# Tuning a nanobody against a bacterial repeat protein

The target is a bacterial repeat domain-containing protein from Thermotogae.

Target sequence: MRNGWYTDGEKLSEDLPYTFNTSDWLPTQGVTDTLPIVAWFPPVFYHFNVVANPPEGGEVMESGVFIYGAPMTLGAIPNDNYVFRNWTFEGAEFSDNPLWEGNSTFFLARSTCIGCTEFTIVGNFDLDVPDTITVNLRAEPPEGGEVSGGGKFSKGSSTTISAVPNSGYEFSGWYFDPCGSPFSDSQTLTLSNLQVDWALFASFHKPF

Starting nanobody, numbered sequentially along the chain: EVQLVESGGGLVQAGGSLRLSCVASGIIISRSLMAWYRQPPGNERDWVATIPGDQLYYADSVKGRFTVSRDNAKNTLYLQMNSLEPEDTATYYCWDNKNDIWGQGTLVTVSS

In silico complex, binder last:
């Protein structure tokens, strides 16, 4: 059923404004009568499809059916390795809410597209890749020697780490874990193409 | 909460192959320094292999026989073990350097 002017369930016109001649409705007798004319505006239901881009980037909500002007809530939960970027929309303008970058937001379900009932809202995710890398170094025991070459670095850069025993100590190796075998037995070691954080310790021992 | 779960261990004859898996949750393994360790029966844990980003590091005892890799989409670390020797018999653990978290381990037994 389309918008229009009706009387007694019968469609009169779709015009805005509607003009009619009152003489077409005058009573034939000396009786006063009322002509009920009703503007009919049936509710418009919208089907929103809320999808993730890329699909593996996260979970998005909430797809559903909404009446014209109803508030609609969007939510996004990133998967591991992803961060939420923004919402994008295909079709006509839908919102008085300017916050398209929040992973939790809402807007009013309004469309200027006459006859459009299905719409797609895209939650966009990006890989969360840090710009900097930390190389944490320590000596074990702390008095056993000096370590250098740690700190904060740009991803993809290189550093040379160094361990110098203090008097009375000898270098035992670089370790990731206090237990087990060493990662390297070299006092000087170059860490190339840093892509992730490092945590190492230089082990020192008393030979006597 | 960080969890690491190893699987793929078992009994294999010398010269055989096994592939171990470590499924991680609560961390992103592509952004972590991940490693494999092994503990032979009655001995201490030994470092086996490390994958910091795209670079691969191996203990001398496993170079050329073992390959570490990861699948970022599955958040899973792998250890491909070829040309297995009885000396490779151990419980194998995956480890996260940043959080100092160990898996529960998977037993590999290599028979002669």
């Amino acid at each position: 059923m389309r918008n229009g002017w009706y009387t007694d369930g019968e469609k009169l016109s779709e015009d805005l404004p509607y003009t009619f001649n009152t003489s077409d409705w005058l009573p034939t007798q000396g009786v006063t009568d009322t002509l009920p004319i009703v503007a009919w505006f049936p509710p418009v239901f919208y089907h929103f499809n809320v999808v993730a881009n890329p699909p593996e980037g996260g979970e998005v909500m909430e797809s559903g059916v909404f009446i014209y002007g109803a508030p609609m809530t969007l939510g996004a939960i990133p998967n591991d390795n992803y961060v939420f970027r923004n919402w994008t929309f295909e079709g006509a303008e839908f919102s008085d809410n300017p916050l398209w970058e929040g992973n939790s937001t809402f807007f009013l379900a309004r469309s200027t597209c006459i006859g459009c009932t299905e719409f797609t809202i895209v939650g966009n995710f990006d890989l969360d890749v840090p710009d900097t890398i930390t190389v944490n170094l320590r000596a074990e025991p702390p008095e056993g020697g000096e370590v250098s070459g740690g700190g904060k670095f740009s991803k993809g850069s290189s550093t040379t780490i160094s361990a110098v025993p203090n008097s009375g100590y000898e270098f035992s190796g670089w370790y990731f874990d206090p237990c087990g075998s060493p990662f390297s037995d070299s006092q000087t070691l170059t860490l190339s193409n840093l892509q992730v954080d490092w945590a190492l310790f230089a082990s020192f021992h008393k030979p006597f | 909460e960080v969890q690491l779960v190893e699987s793929g261990g078992g009994l294999v004859q010398a010269g055989g192959s096994l592939r171990l898996s470590c499924v991680a949750s609560g961390i992103i393994i592509s952004r972590s320094l991940m490693a494999w360790y092994r503990q032979p029966p009655g001995n201490e844990r030994d470092w086996v292999a490390t994958i910091p980003g795209d670079q691969l590091y191996y203990a001398d005892s496993v170079k050329g026989r073992f390959t570490v890799s990861r699948d970022n989409a599955k958040n899973t670390l792998y250890l491909q073990m070829n040309s297995l020797e009885p000396e490779d018999t151990a419980t194998y653990y995956c480890w996260d350097n940043k959080n100092d978290i160990w898996g529960q381990g998977t037993l590999v037994t290599v028979s002669s």

Every structure and binding outcome described here is a computational prediction, not a measurement.

## Round 1

Is a binder carrying Ser32Val and Asn97Tyr worth pursuing? No, it is predicted to bind worse than the starting design, which remains the template, the best design so far.

In the binder's CDR3 loop, Asn97 rests against target Ala199 and hydrogen-bonds to its backbone. Tyrosine keeps the contact but loses the bond, and binder Gln55 leaves target Ser192. In CDR1, position 32 only grazes target Val196 either way. The missing bond is a plausible cost, though the two swaps cannot be judged separately.

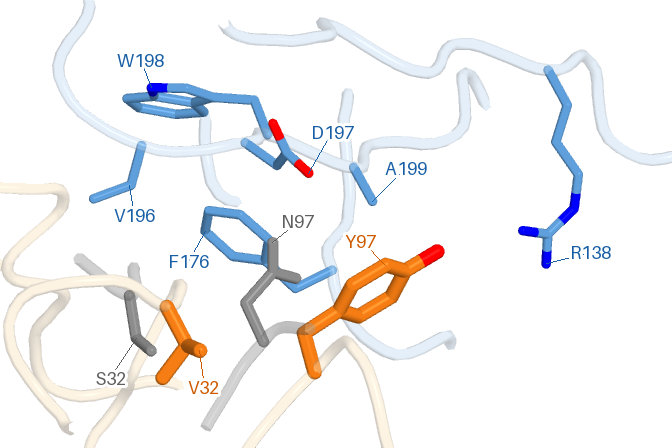
Asn97Tyr and Ser32Val near target Val196 and Ala199, with old side chains gray, new ones orange and target residues blue. Here and below, any dashes link polar atoms that lie close in one sampled model; only those that persist from model to model count as bonds in the text.

## Round 2

How about Gly53Lys for the binder: is it worth it? Probably not; binding is predicted to fall steeply.

Gly53, in CDR2, lightly brushes target Gln195 and Val196. With lysine, the binder cannot be reliably placed on the target. The loop may need glycine's small size or backbone freedom, but there are no dependable new contacts to confirm this.

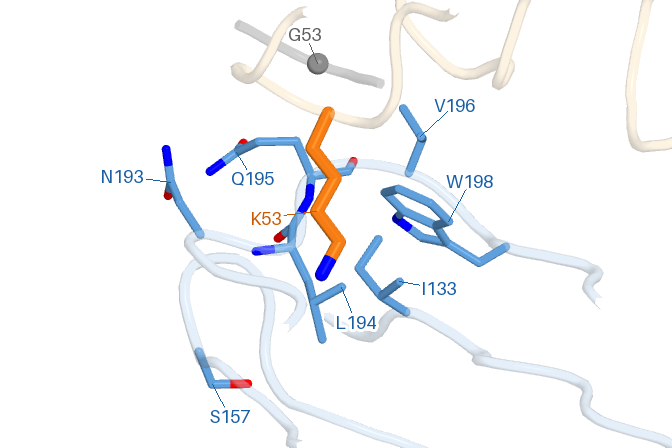
Gly53Lys laid onto the earlier design's pose, near target Gln195 and Val196.

## Round 3

What do Arg31Asn and Tyr57Phe together do to the interaction? They are predicted to tighten it, and both enter the template.

In CDR1, Arg31 hydrogen-bonds to the backbone of target Asp128, whereas asparagine merely skims target Val129 and Val196. In CDR2, Phe57 keeps tyrosine's contacts with target Phe183 and Trp198 and adds Phe176. A ring without a hydroxyl may suit this aromatic patch better.

The pose also shifts: binder Gln55 trades packing against target Ser192 for a hydrogen bond to the Thr190 backbone, and binder Trp95 leaves target Phe176. Neither swap can take sole credit.

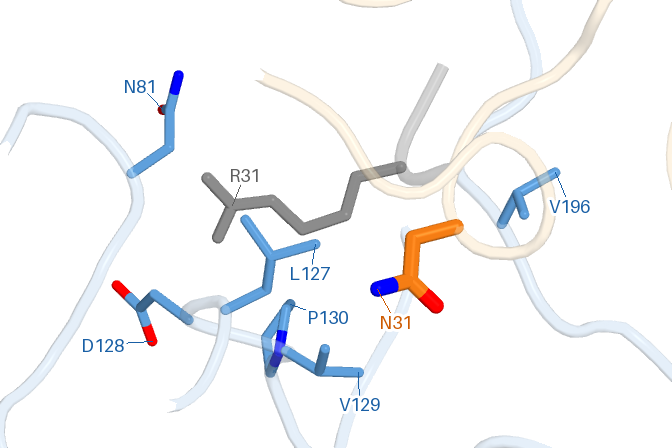
Arg31Asn beside target Asp128, Val129 and Val196.

## Round 4

Would one expect the Ser32Phe variant to bind less well than the template? No; better binding is expected, and the swap is carried forward.

Like serine, this CDR1 phenylalanine hardly reaches target Val196, so its own contacts do not explain the gain. Elsewhere, binder Tyr37 hydrogen-bonds to the backbone of target Asp177, binder Arg45 bonds backbone to backbone with target Gly180, and binder Trp95 regains target Phe176, which binder Trp47 and Phe57 lose. The larger side chain may act indirectly, adjusting how the binder sits.

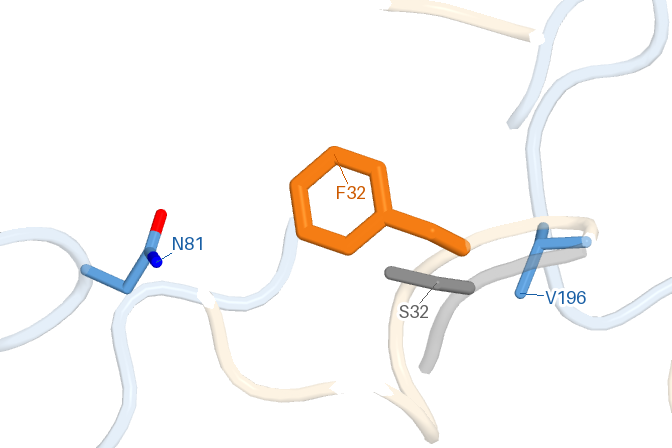
Ser32Phe with target Asn81 and Val196.

## Round 5

Should Lys98Arg be avoided? Yes, predicted binding drops, so the template keeps lysine.

At this CDR3 position, both positively charged residues lie against target Asp197 and form a salt bridge with it. Binder Trp47 even gains contact with target Phe176. These contacts leave the decline unexplained.

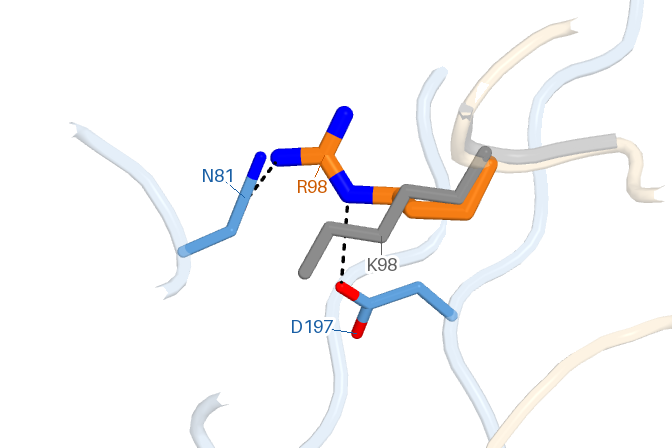
Lys98Arg near target Asn81 and Asp197, with the old binder laid onto the new pose.

## Round 6

Is the Phe57Pro variant worth pursuing? No, it is modelled to bind worse.

Phe57 nestles against target Phe183 and Trp198, while proline makes no lasting contact. Binder Trp47 and Pro52 pick up contacts, but binder Arg45 and Asp46 lose their hydrogen bonds to target Gly180 and Ser181, respectively. Removing a ring from the aromatic patch probably matters, and proline may also strain the CDR2 backbone.

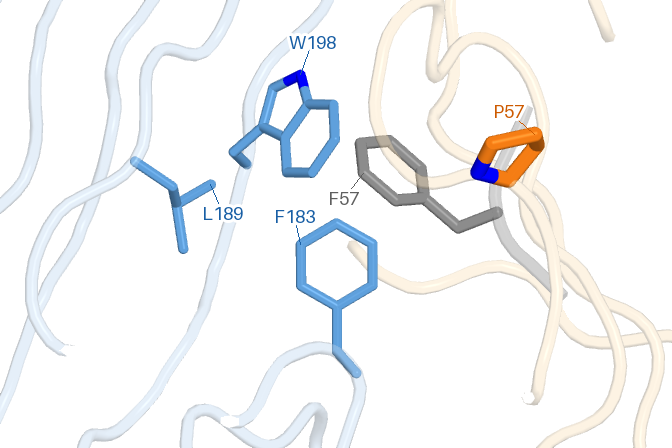
Phe57Pro with target Phe183, Leu189 and Trp198.

## Round 7

Would Leu33Val be worth making? Probably not; binding is predicted to fall.

Leu33, in CDR1, sits against target Phe176 and Trp198. Valine touches the same pair, so the contacts alone give no explanation. Being shorter and branched closer to the backbone, it may fill the space beside the rings less snugly.

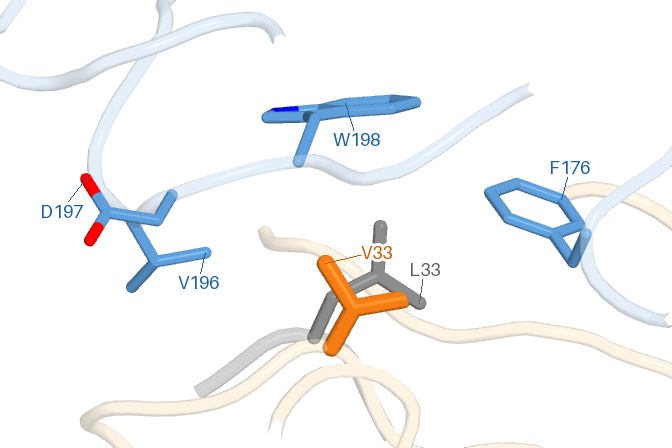
Leu33Val beside target Phe176 and Trp198.

## Round 8

What does Asn97Gln do to the interaction? It tightens the modelled interaction, and Gln97 joins the template.

Glutamine preserves asparagine's packing against target Ala199 and the hydrogen bond to its backbone, and adds a bond to the backbone of target Phe176. The extra methylene plausibly lets the amide reach both partners. Binder Trp47 and Phe57 also regain target Phe176, although binder Arg45 loses its bond to target Gly180 and binder Trp102 leaves target Asp177.

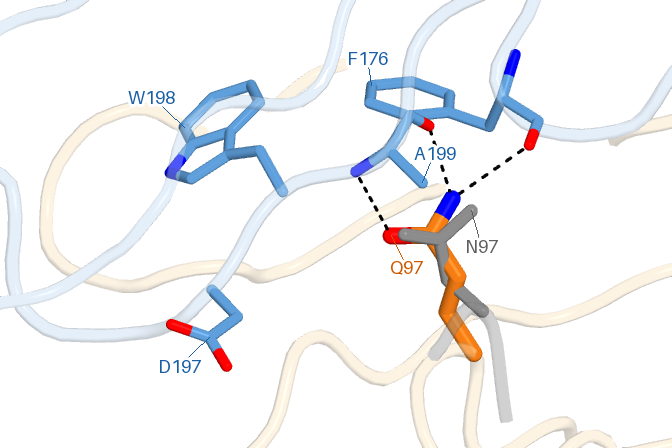
Asn97Gln with target Phe176 and Ala199.

## Round 9

Would one expect Ile28Thr with Leu33Pro to bind less well than the template? Yes, much weaker binding is expected.

In the template's CDR1, Ile28 meets target Leu127, and Leu33 meets target Phe176 and Trp198. The variant yields no trustworthy bound arrangement. Proline could both remove hydrophobic packing and distort the loop, but its effect cannot be separated from that of the more polar threonine.

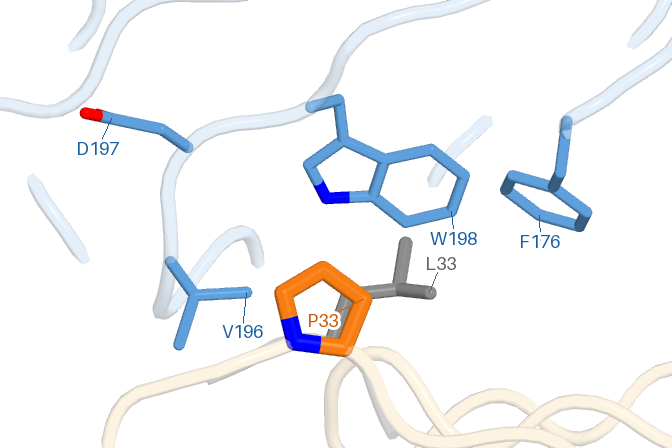
Leu33Pro with target Phe176 and Trp198.

## Round 10

Should Trp95Val be avoided? Yes, computed binding drops sharply.

The broad ring of Trp95, in CDR3, lies against target Phe176 and Asp177, whereas valine has no consistent partner. Binder Leu33 also trades target Trp198 for Val196, and binder Asp46 loses its bond to the backbone of target Ser181. New contacts elsewhere do not compensate, suggesting that tryptophan's bulk helps seat the wider interface.

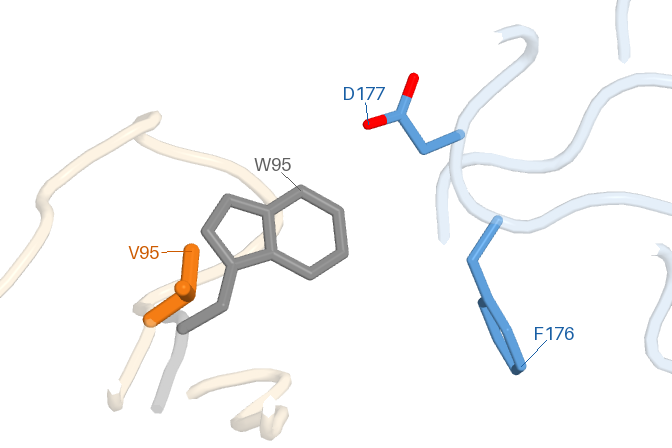
Trp95Val beside target Phe176 and Asp177.

## Round 11

Is the Ile28Val variant worth pursuing? Not for binding, which is predicted to stay about the same. The template keeps isoleucine.

The shorter valine gives up the contact with target Leu127, while the backbone of binder Gly26 gains a hydrogen bond to target Asn81. Either these changes offset each other or the Leu127 contact contributes little.

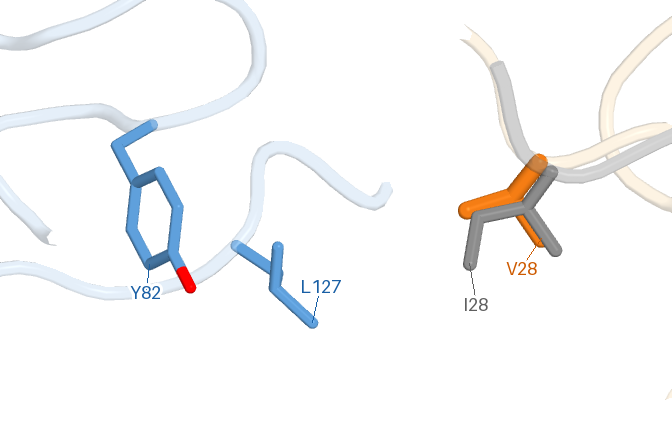
Ile28Val with target Tyr82 and Leu127.

## Round 12

How about Asn31Glu with Phe32Leu: worth it? Not for binding; no real change is expected, and neither swap is kept.

Binder Asn31 brushes target Leu127, Val129 and Val196, and glutamate brushes only the two valines. Leucine, like phenylalanine, just grazes target Val196. Such light contact may explain why a new charge and a lost ring are tolerated together.

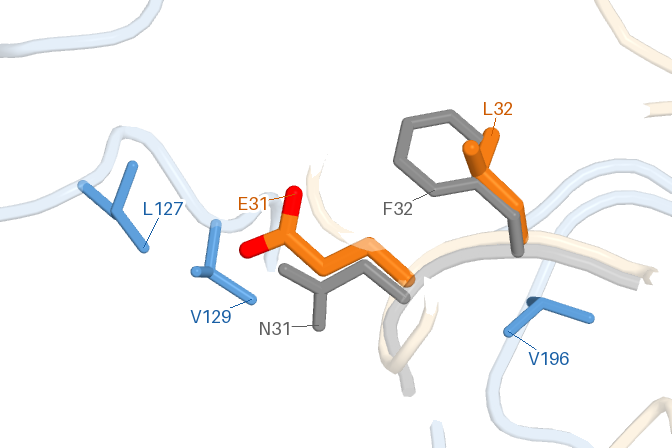
Asn31Glu and Phe32Leu near target Leu127, Val129 and Val196.

## Round 13

What do Thr50Tyr and Lys98Ile together do to the interaction? They are predicted to loosen it.

In CDR2, Thr50 touches target Phe176, and tyrosine extends to Phe183 as well. Ile98 stays against target Asp197 but, being uncharged, cannot form lysine's salt bridge. The binder's framework gains hydrogen bonds to target Asp177 and Ser181, while binder Trp47 leaves target Phe176 and Pro182. The lost charge pair, crowding by tyrosine, or both could be responsible.

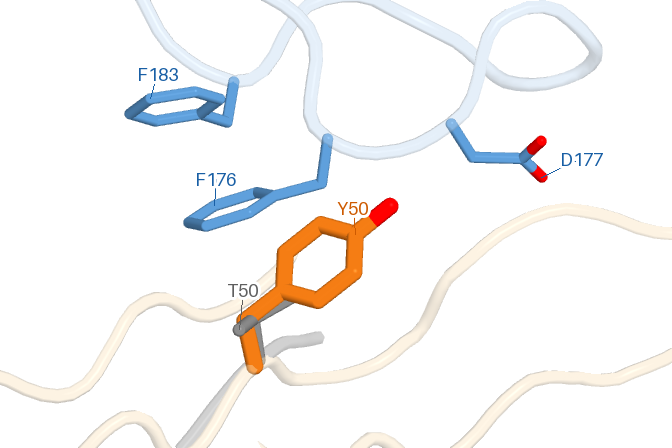
Thr50Tyr with target Phe176, Asp177 and Phe183.

## Round 14

Would one expect the Phe32Tyr variant to bind less well than the template? No, comparable binding is expected, and Phe32 stays.

Where phenylalanine skims target Val196, tyrosine rests against target Asn81 and hydrogen-bonds to it. The new bond brings no evident benefit, perhaps because it only replaces bonds to water.

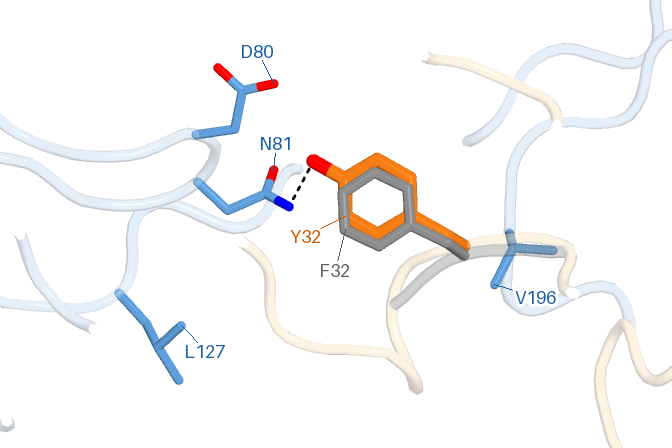
Phe32Tyr with target Asn81 and Val196.

## Round 15

Should Leu33Ala be avoided? Yes, predicted binding falls a long way.

Alanine loses leucine's hold on target Phe176 and Trp198 and only brushes Val196 and Asp197. Binder Ile28 also leaves target Leu127, and binder Trp95 leaves target Phe176. Alongside the milder decline with valine, this suggests that position 33 needs enough hydrophobic bulk to fit closely against both rings.

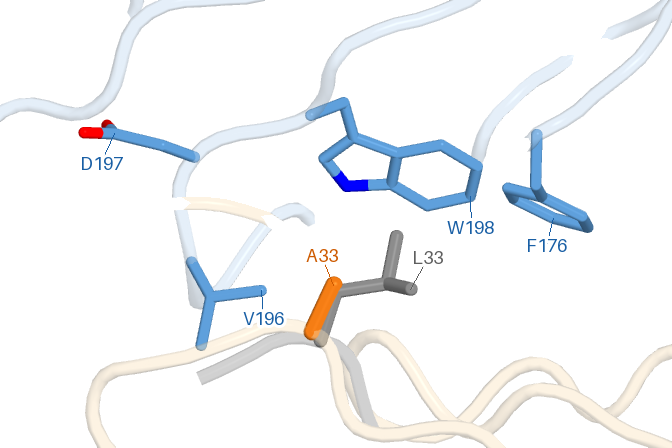
Leu33Ala with target Phe176, Val196, Asp197 and Trp198.

## Round 16

Is the Leu33His variant worth pursuing? No, it is predicted to bind far worse.

Histidine keeps leucine's contacts with target Phe176 and Trp198, adds Val196 and hydrogen-bonds to the backbone of target Asp197, while binder Ile28 loses target Leu127. These contacts hardly account for so large a decline. Burying a flat, polar ring may be costly here, which would mean that shape and hydrophobicity matter as well as size.

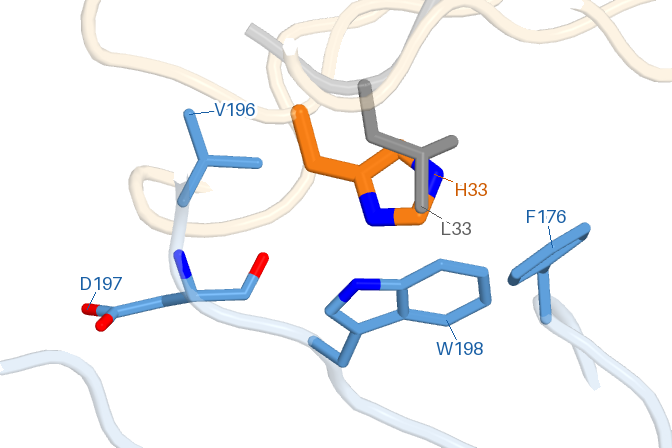
Leu33His among target Phe176, Val196, Asp197 and Trp198.

## Round 17

Would Ile28Met be worth making? Not for binding; little change is expected, and the template stands.

Methionine lies against target Asp126, where isoleucine meets Leu127. As with valine, giving up the Leu127 contact has no clear cost, so this CDR1 position appears tolerant of other nonpolar residues.

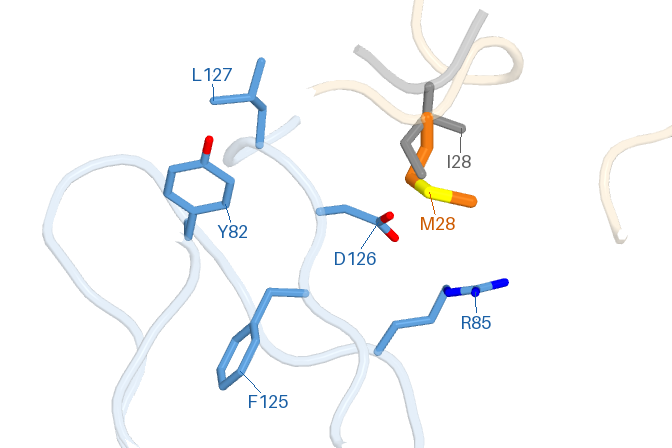
Ile28Met near target Asp126 and Leu127.

## Round 18

What does Gly26Lys do to the interaction? Nothing notable; the modelled interaction holds, and the template keeps glycine.

Gly26, in CDR1, has no persistent target contact, and lysine only just reaches target Asp80. The opposite charges form no salt bridge, and so glancing an encounter probably adds little.

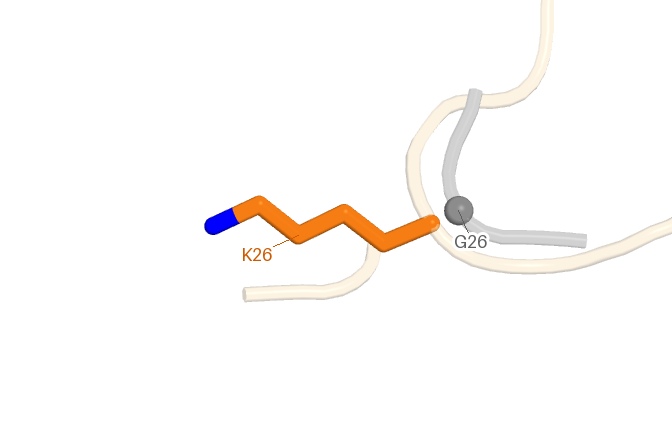
Gly26Lys, with no target residue close enough to be drawn.

## The resulting design

The best design overall is the template from round 8, carrying Arg31Asn, Ser32Phe, Tyr57Phe and Asn97Gln. It is predicted to bind far better than the starting nanobody, and its interface is modelled with confidence.

Final sequence: EVQLVESGGGLVQAGGSLRLSCVASGIIISNFLMAWYRQPPGNERDWVATIPGDQLFYADSVKGRFTVSRDNAKNTLYLQMNSLEPEDTATYYCWDQKNDIWGQGTLVTVSS

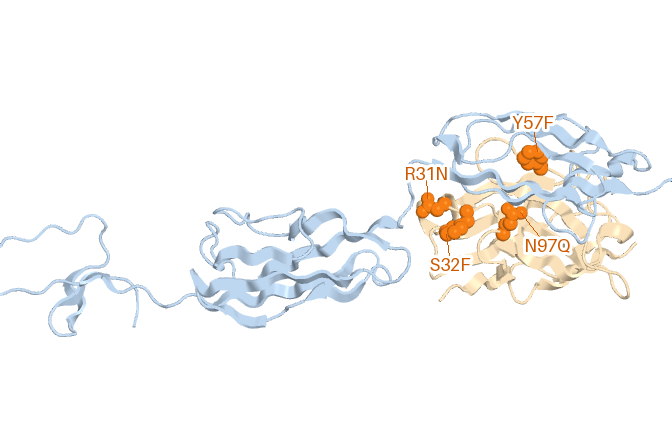
The whole final complex, with the target pale blue, the binder pale orange and side chains that differ from the start as orange spheres.

## What this target wants from a binder

The predictions favor hydrophobic cover for target Phe176, Phe183 and Trp198. On the binder, that means leucine at 33, phenylalanine at 57 and tryptophan at 95, with Trp47, Thr50 and Pro52 touching the same patch.

Around it, they favor polar groups with suitable reach: binder Gln97 for the backbone of target Phe176 and Ala199, and binder Lys98, in preference to arginine, for target Asp197. Binder Tyr37, Asp46, Asp54 and Gln55 supply further hydrogen bonds whose importance is untested. Position 32 does better with a bulky residue than with serine, while 26, 28 and 31 appear more forgiving.

The predictions argue against shrinking Leu33 or making it polar, removing the rings at 57 or 95, and replacing Gly53 with lysine. An extra hydrogen bond does not by itself improve modelled binding, so preserving the fit against the aromatic patch comes first.